# Side-chain substitutions at the interface of a nanobody with a tail assembly chaperone

The target was a tail assembly chaperone with the sequence: MKITITPAHDPDLMCDFEIPRKNGKAIEFSVIRMEYTPPDKNAEFDAWLQDEMKPRAVLDDNGKPVLNEFGNPTFERKTVTDREVTLKMLDLCGVPKTTLTQLSKLTNGEILEIWKRWGEASKVNQGESGASGNS

The starting nanobody, numbered sequentially along its chain, was: QVQLQESGGGLVQAGGSLRLSCAASGYTDSIFRIGWYRQAPGKEREFVAAIYWWGFTNYADSVKGRFTISRDNAKNTVYLQMNSLKPEDTAVYYCAAISFSDPGEPYWGQGTQVTVSS

Backbone model:
């Protein structure tokens, strides 16, 4: 008996987004459900997140470390933002760069809504299978 | 909001094993990813392992084959099984959650100390 697996390019796995614009064409794009992200892209996300959360030396306008009153470099912890996480995941899931450029101009509220709605659409089957053995 | 509590740290001899737990409470249905991180004195915090809500796992190269991340959805708990421990694994271990609600605001636990003696 031949068992055919649903491929990651199946249209039924796509989440379709439309972002209306007041004075122009809506931004439209499709992205696969989150759980169909390729494993190497998930690993890339983990590496990106680790790098973004590292403490970073505060630099002056000449690129030199800003020193505290004891002569030591000062550091800031950079946190990621909803915008950064959302756009990074969309990029890794294959959203075209031209679309990402359009999305980068949206408000933070619009970007967060994309993330939340993408997550909701990706979780449709979770309640059916989440009771056992996922570890 | 999601709240995380680590447990299971302690002192162990090299070659030994420990199992860390990261218990989640609050709006746990909103968890997209839980990661384990560690920070040794004088060093930067580093990635150890992550588990995504659909079960994908990833490991830092330094722990592959020795550490296993897993979860028990019924208990809202993520585990880090650490085997073949080395003195270099000595650190405070933290878990952090990324949510579907606030993806840019990771929720961190308080940390648990792991000390591996030679």
């Amino acid at each position: 008996m031949k068992i055919t697996i649903t491929p990651a390019h199946d249209p039924d796995l796509m989440c379709d987004f439309e972002i209306p614009r007041k004075n122009g064409k809506a931004i439209e794009f499709s992205v696969i459900r989150m759980e169909y992200t390729p494993p190497d892209k998930n690993a890339e996300f983990d590496a990106w997140l680790q790098d973004e959360m590292k403490p970073r030396a505060v630099l002056d306008d000449n690129g030199k470390p800003v020193l505290n009153e004891f002569g030591n470099p000062t550091f800031e912890r950079k946190t990621v933002t909803d915008r950064e996480v959302t756009l990074k995941m969309l990029d890794l899931c294959g959203v075209p760069k031209t679309t990402l450029t359009q999305l980068s101009k949206l408000t933070n509220g619009e970007i967060l809504e994309i993330w939340k709605r993408w997550g909701e659409a990706s979780k449709v089957n979770q309640g059916e299978s989440g009771a056992s053995g996922n570890s | 909001q999601v709240q995380l509590q680590e447990s299971g740290g302690g002192l162990v001899q090299a070659g030994g094993s420990l199992r860390l737990s990261c218990a989640a409470s609050g709006y746990t249905d909103s968890i997209f990813r839980i990661g384990w991180y560690r920070q040794a004195p004088g060093k930067e915090r580093e990635f150890v392992a992550a588990i995504y809500w659909w079960g994908f796992t990833n490991y830092a190269d330094s722990v592959k084959g020795r550490f296993t991340i897993s979860r028990d959805n019924a208990k809202n708990t993520v585990y880090l099984q650490m085997n073949s421990l080395k003195p270099e694994d000595t650190a405070v271990y933290y878990c952090a959650a990324i949510s579907f609600s606030d993806p840019g605001e990771p929720y961190w636990g308080q940390g648990t100390q792991v000390t591996v003696s030679s």

Nothing here was measured experimentally; all structures and binding effects were computational predictions.

## The CDR loops and the surfaces around target M34 and D46

For this binder, the first candidate, N to Y at position 58 with F to Y at position 100, was predicted to hinder binding. In CDR2, N58 had rested against target A43 and hydrogen-bonded to target D46; the tyrosine touched both but made no such bond. In CDR3, Y100 kept the contacts with target M34 and G119 and the backbone hydrogen bond to target W115, while its packing moved from target K123 to W115. The lost bond to D46 was a possible cause, although the two swaps were not separated. Neither was kept.

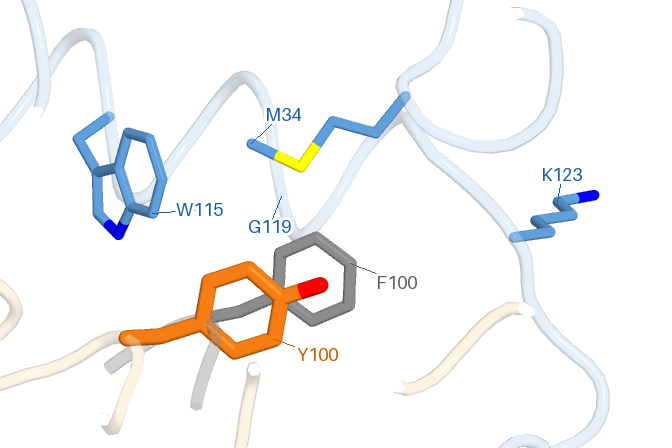
F to Y at binder position 100, with the old side chain in gray, the new one in orange, and target M34, W115, G119 and K123 in blue. Throughout, dashed lines are the polar contacts of just the one model drawn; the discussion ignores those that don't recur across predictions.

Swapping F to M at position 32 left the nanobody a weaker predicted binder. This CDR1 phenylalanine had lain against target M34 and W115, whereas methionine retained only W115. The pose shifted, and binder Y52 lost its hold on target N42. A flexible chain apparently could not replace a broad, rigid ring across this hydrophobic patch, so F32 stayed.

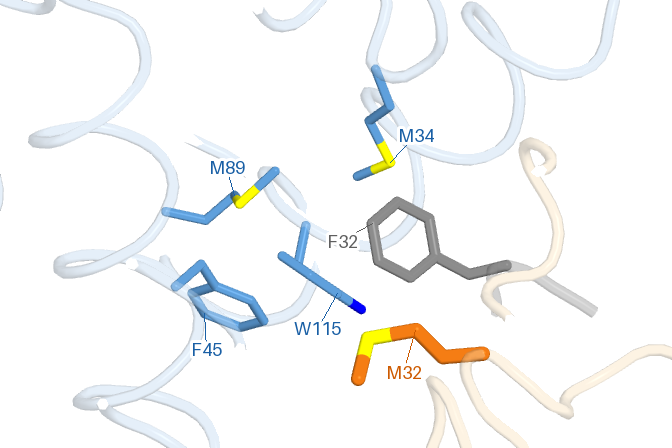
F to M at binder position 32, shown with target M34, F45, M89 and W115.

In the calculations, G to I at position 55 appeared to compromise binding severely. The CDR2 glycine had made no steady contact, and isoleucine only grazed target A131. Yet the binder moved, separating its W53 from target S122 and K123 and breaking the backbone hydrogen bond from its D29 to K123. Glycine allows turns that a branched residue resists, so the cost may have lain in the shape of the loop. The swap was discarded.

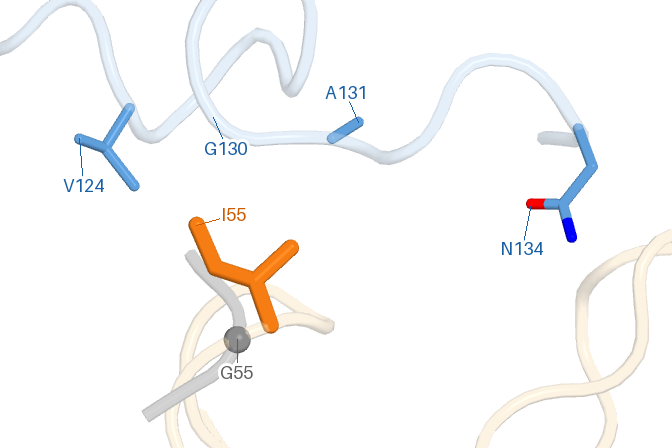
G to I at binder position 55, shown with target V124, G130, A131 and N134.

With Y to W at position 52 and S to N at position 101, predicted binding came out about equal to that of the working design, which was still the starting sequence. In CDR2, Y52 had nestled against target N42, F45 and D46, hydrogen-bonding to D46 and to the backbone of N42. Tryptophan, also an aromatic hydrogen-bond donor, preserved the packing and the bond to D46, gave up the bond to N42 and reached target M89. In CDR3, position 101 only brushed target L112 and K116 with either side chain. The candidate was not carried forward.

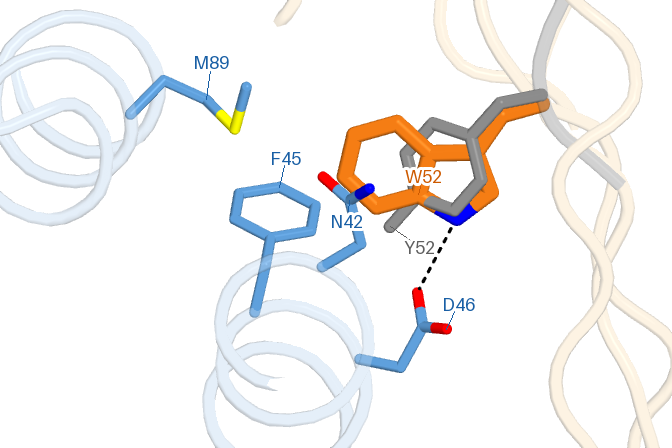
Y to W at binder position 52, shown with target N42, F45, D46 and M89.

With Y to N at position 52 and W to N at position 54 in place, the modelled nanobody plausibly bound the target far worse. The swaps removed both the tyrosine that engaged target N42, F45 and D46 and the tryptophan that covered target M34, E35 and N42. No reliable pose emerged, so the contacts of the asparagines could not be described. The loss of so much aromatic surface from CDR2 was a reasonable explanation, and the working design stood.

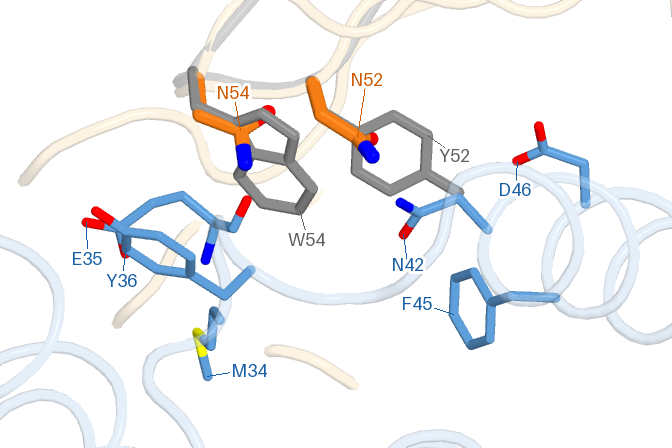
Y to N at binder position 52 and W to N at position 54, with the variant laid onto the earlier design's pose beside target M34, E35, Y36, N42, F45 and D46.

For this binder, Y to N at position 52 alone was predicted to hinder binding greatly. Again the nanobody could not be placed with confidence, even though W54 was present. This swap was therefore sufficient for a large loss, which left the effect of asparagine at position 54 unknown. Asparagine can donate hydrogen bonds, but it probably lacked the reach and surface to engage target F45 and D46 together. Y52 was retained.

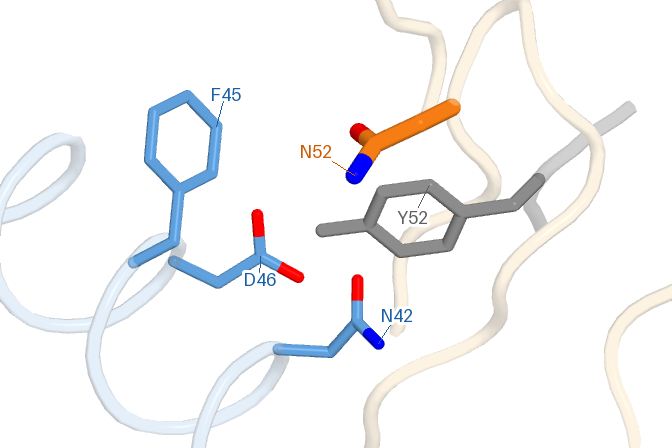
Y to N at binder position 52, shown with target N42, F45 and D46.

## Contacts near target K123 and along the F45 helix

Swapping D to S at position 29 left the nanobody an about equally good binder in the prediction. Both residues hydrogen-bonded to target K123 through the CDR1 backbone. Because that bond did not involve the binder's side chain, the negative charge seemed to contribute little, despite the nearby lysine. The working design kept D29.

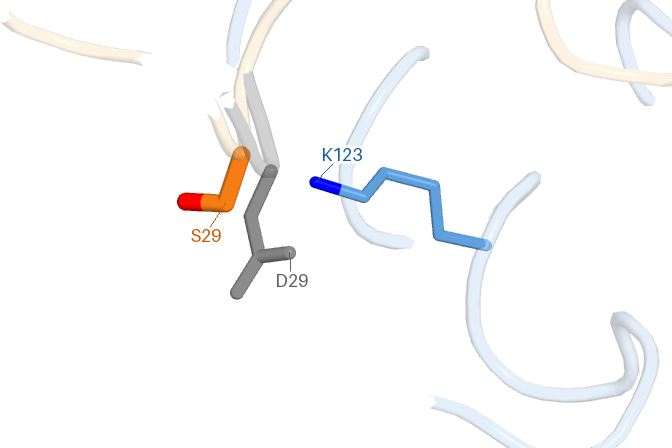
D to S at binder position 29, shown with target K123.

As computed, Y to T at position 52 with F to R at position 100 appeared to compromise binding severely. The candidate lacked the ring that had met target N42, F45 and D46, and it put a charge where phenylalanine had lain against target M34, G119 and K123. Its pose was too uncertain to interpret. The earlier asparagine result suggested that a small residue at position 52 could suffice to explain the loss, so arginine could not be judged separately. Both swaps were dropped.

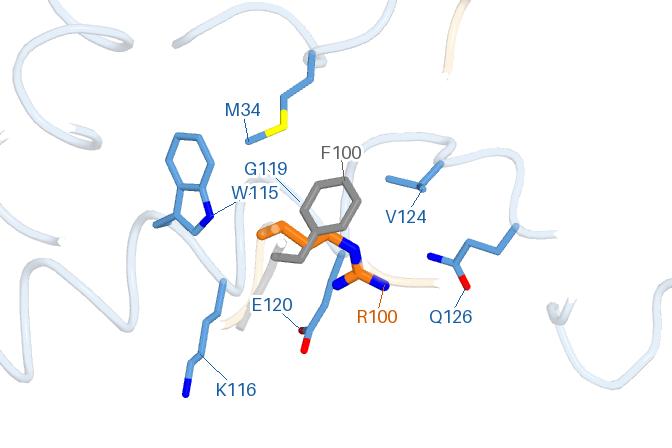
F to R at binder position 100, shown with target M34, W115, K116, G119, E120, V124 and Q126.

With F to W at position 100, computed binding came out about level with the working design. Tryptophan reproduced the contacts with target M34, G119 and K123 and the backbone hydrogen bond to target W115. The absence of a side chain on G119 may have left room for rings of different sizes. Binder E105 and P106 also gained contacts with target V80, but without a clear benefit, and F100 remained.

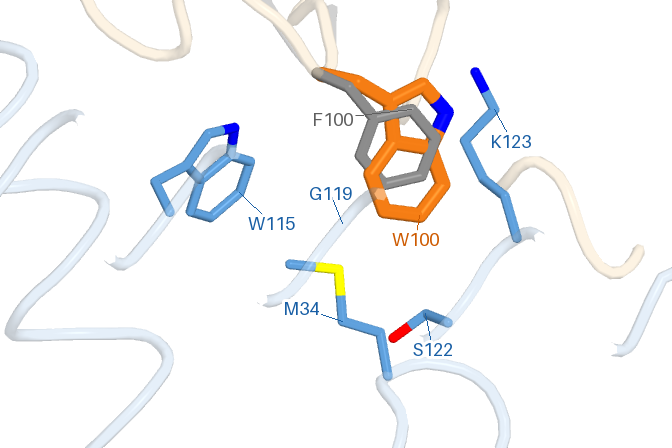
F to W at binder position 100, shown with target M34, W115, G119, S122 and K123.

Carrying F to I at position 32 and I to L at position 98, the nanobody plausibly bound worse, according to the model. Like methionine before it, I32 kept target W115 but lost target M34. In CDR3, I98 had touched target F45 and L49, whereas leucine reached only L49. The pose shifted and binder Y52 again parted from target N42. Shape thus seemed to matter beyond hydrophobicity, although the share of each swap was unresolved. Neither was adopted.

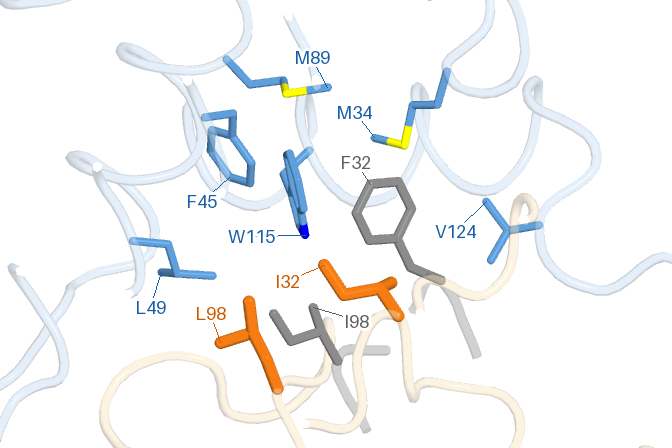
F to I at binder position 32 and I to L at position 98, shown with target M34, F45, L49, M89, W115 and V124.

## CDR2 opposite target E35, N42 and D46

For this binder, A to N at position 50 was predicted to hinder binding greatly. Alanine had made only glancing contact with target D46, and asparagine formed a hydrogen bond to it. However, the binder shifted: its F47 left target D46, its F32 left target M34, and its Y52 lost the bond to the backbone of target N42. Since binder R33, Y52 and N58 already engaged D46, a larger residue probably crowded a well-occupied site. A50 was kept.

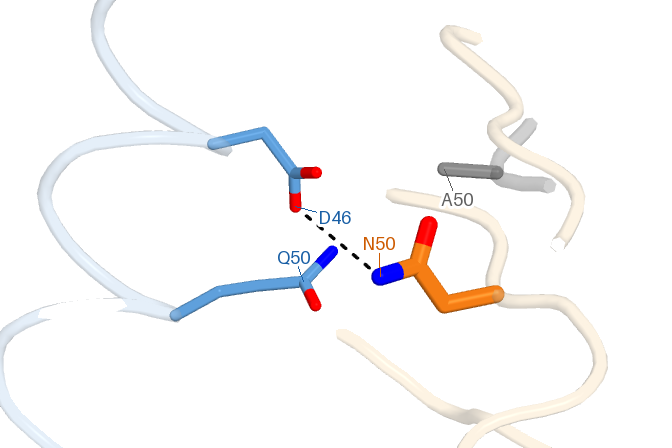
A to N at binder position 50, shown with target D46 and Q50.

Swapping W to N at position 53 and W to Y at position 54 left the nanobody a stronger predicted binder. W53 had spread across target E35, S122, K123 and Q126, whereas N53 had no lasting contact. Y54 preserved the packing against target M34, E35 and N42 and added a hydrogen bond to N42. As the pose adjusted, binder R33 settled against target F45 and L49, and the backbones of binder E105 and target V80 became hydrogen-bonded, while binder D29 lost its bond to target K123.

Tyrosine may have suited this partly polar site, or reduced bulk may have let the binder seat more favorably; neither swap was tested alone. This candidate became the working design.

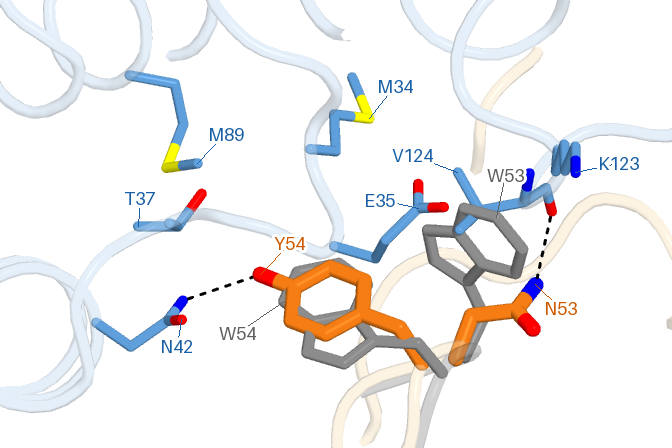
W to N at binder position 53 and W to Y at position 54, shown with target M34, E35, T37, N42, M89, K123 and V124.

## CDR3 opposite target D82 and W115

In the predictions, D to S at position 29 with P to H at position 103 appeared to compromise binding relative to the new working design. Position 29 went from no steady contact to a faint one with target N125. P103 had been tucked among target D82, V85, L112 and W115, but histidine held none of these contacts, and the pose shifted. Serine at position 29 had been neutral in the starting background, which pointed to the loss of the compact, loop-stiffening proline as the likelier cause. Both swaps were set aside.

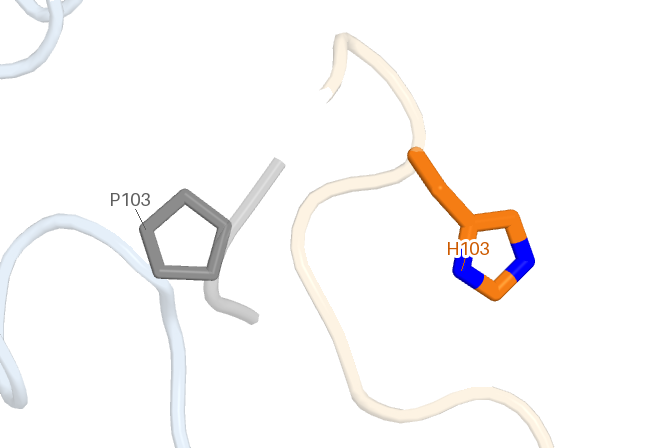
P to H at binder position 103, with the old binder laid onto the new pose and no target residue close enough to be drawn.

With F to Y at position 100 alone, predicted binding came out about equal to that of the working design. Tyrosine maintained the contacts with target M34 and G119 and the backbone bond to target W115, and also met target K123. This tolerance suggested that the swap at position 58 had caused the first candidate's loss, although the backgrounds differed. F100 was left in place.

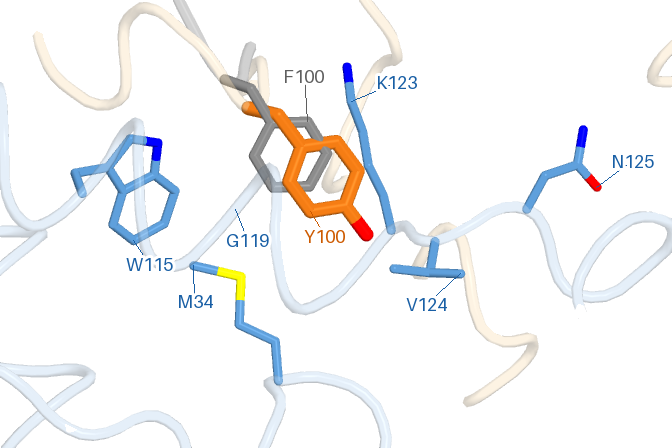
F to Y at binder position 100, shown with target M34, W115, G119, K123, V124 and N125.

With D to R at position 102 in place, the modelled nanobody plausibly bound the target better. The aspartate had placed its negative charge close to that of target D82. Arginine only skimmed target D82 and L112, with no salt bridge evident, and binder P103 lost its contact with L112. The gain was therefore more readily explained by relief of charge repulsion than by new packing. The swap was carried forward.

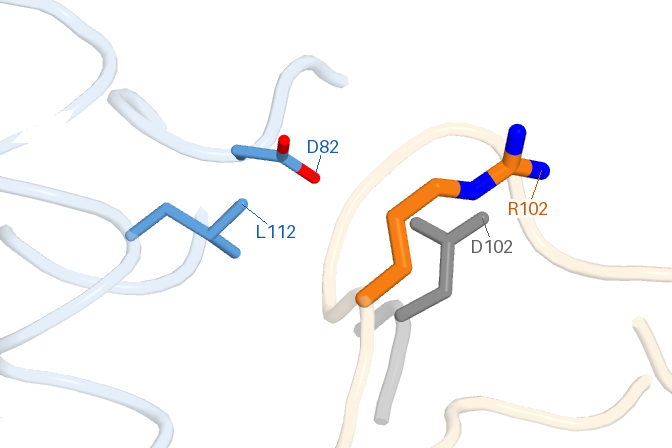
D to R at binder position 102, shown with target D82 and L112.

## The interface as a whole

The best design combined W to N at position 53, W to Y at position 54 and D to R at position 102. It was predicted to bind far better than the starting nanobody, and its interface was modelled with confidence.

Its sequence was: QVQLQESGGGLVQAGGSLRLSCAASGYTDSIFRIGWYRQAPGKEREFVAAIYNYGFTNYADSVKGRFTISRDNAKNTVYLQMNSLKPEDTAVYYCAAISFSRPGEPYWGQGTQVTVSS

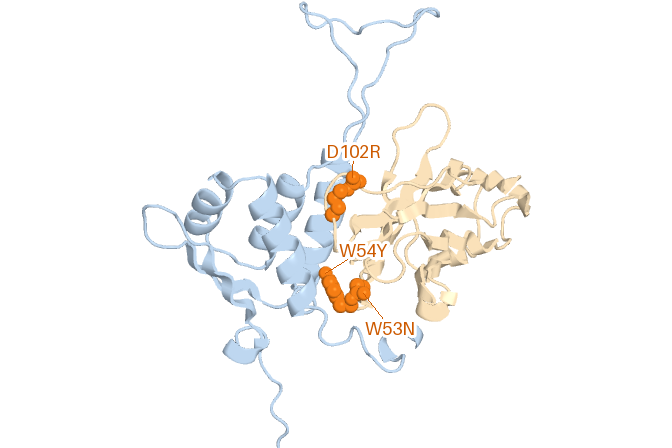
The whole final complex, with the target in pale blue, the binder in pale orange and the side chains that differ from the start as orange spheres.

Against this target, the predictions favored aromatic side chains at binder positions 32, 52 and 100. Phenylalanine at 32 spanned target M34 and W115, tyrosine or tryptophan at 52 covered target F45 while bonding to D46, and phenylalanine, tyrosine or tryptophan at 100 lay over target G119. They also favored tyrosine at 54 paired with asparagine at 53, and arginine over aspartate at 102, beside target D82. Support for binder N58, I98 and P103 was less direct, since each was replaced only alongside another residue. The salt bridges from binder R33 to target D46 and from binder E44 to target K54 were present in both the starting and best designs but were never tested.

The computed results argued against small polar residues at position 52, aliphatic or flexible replacements at 32, added bulk at binder A50 or G55, and an acidic side chain facing target D82. On the whole, they favored preserving the aromatic fit and removing like-charge repulsion over adding contacts for their own sake.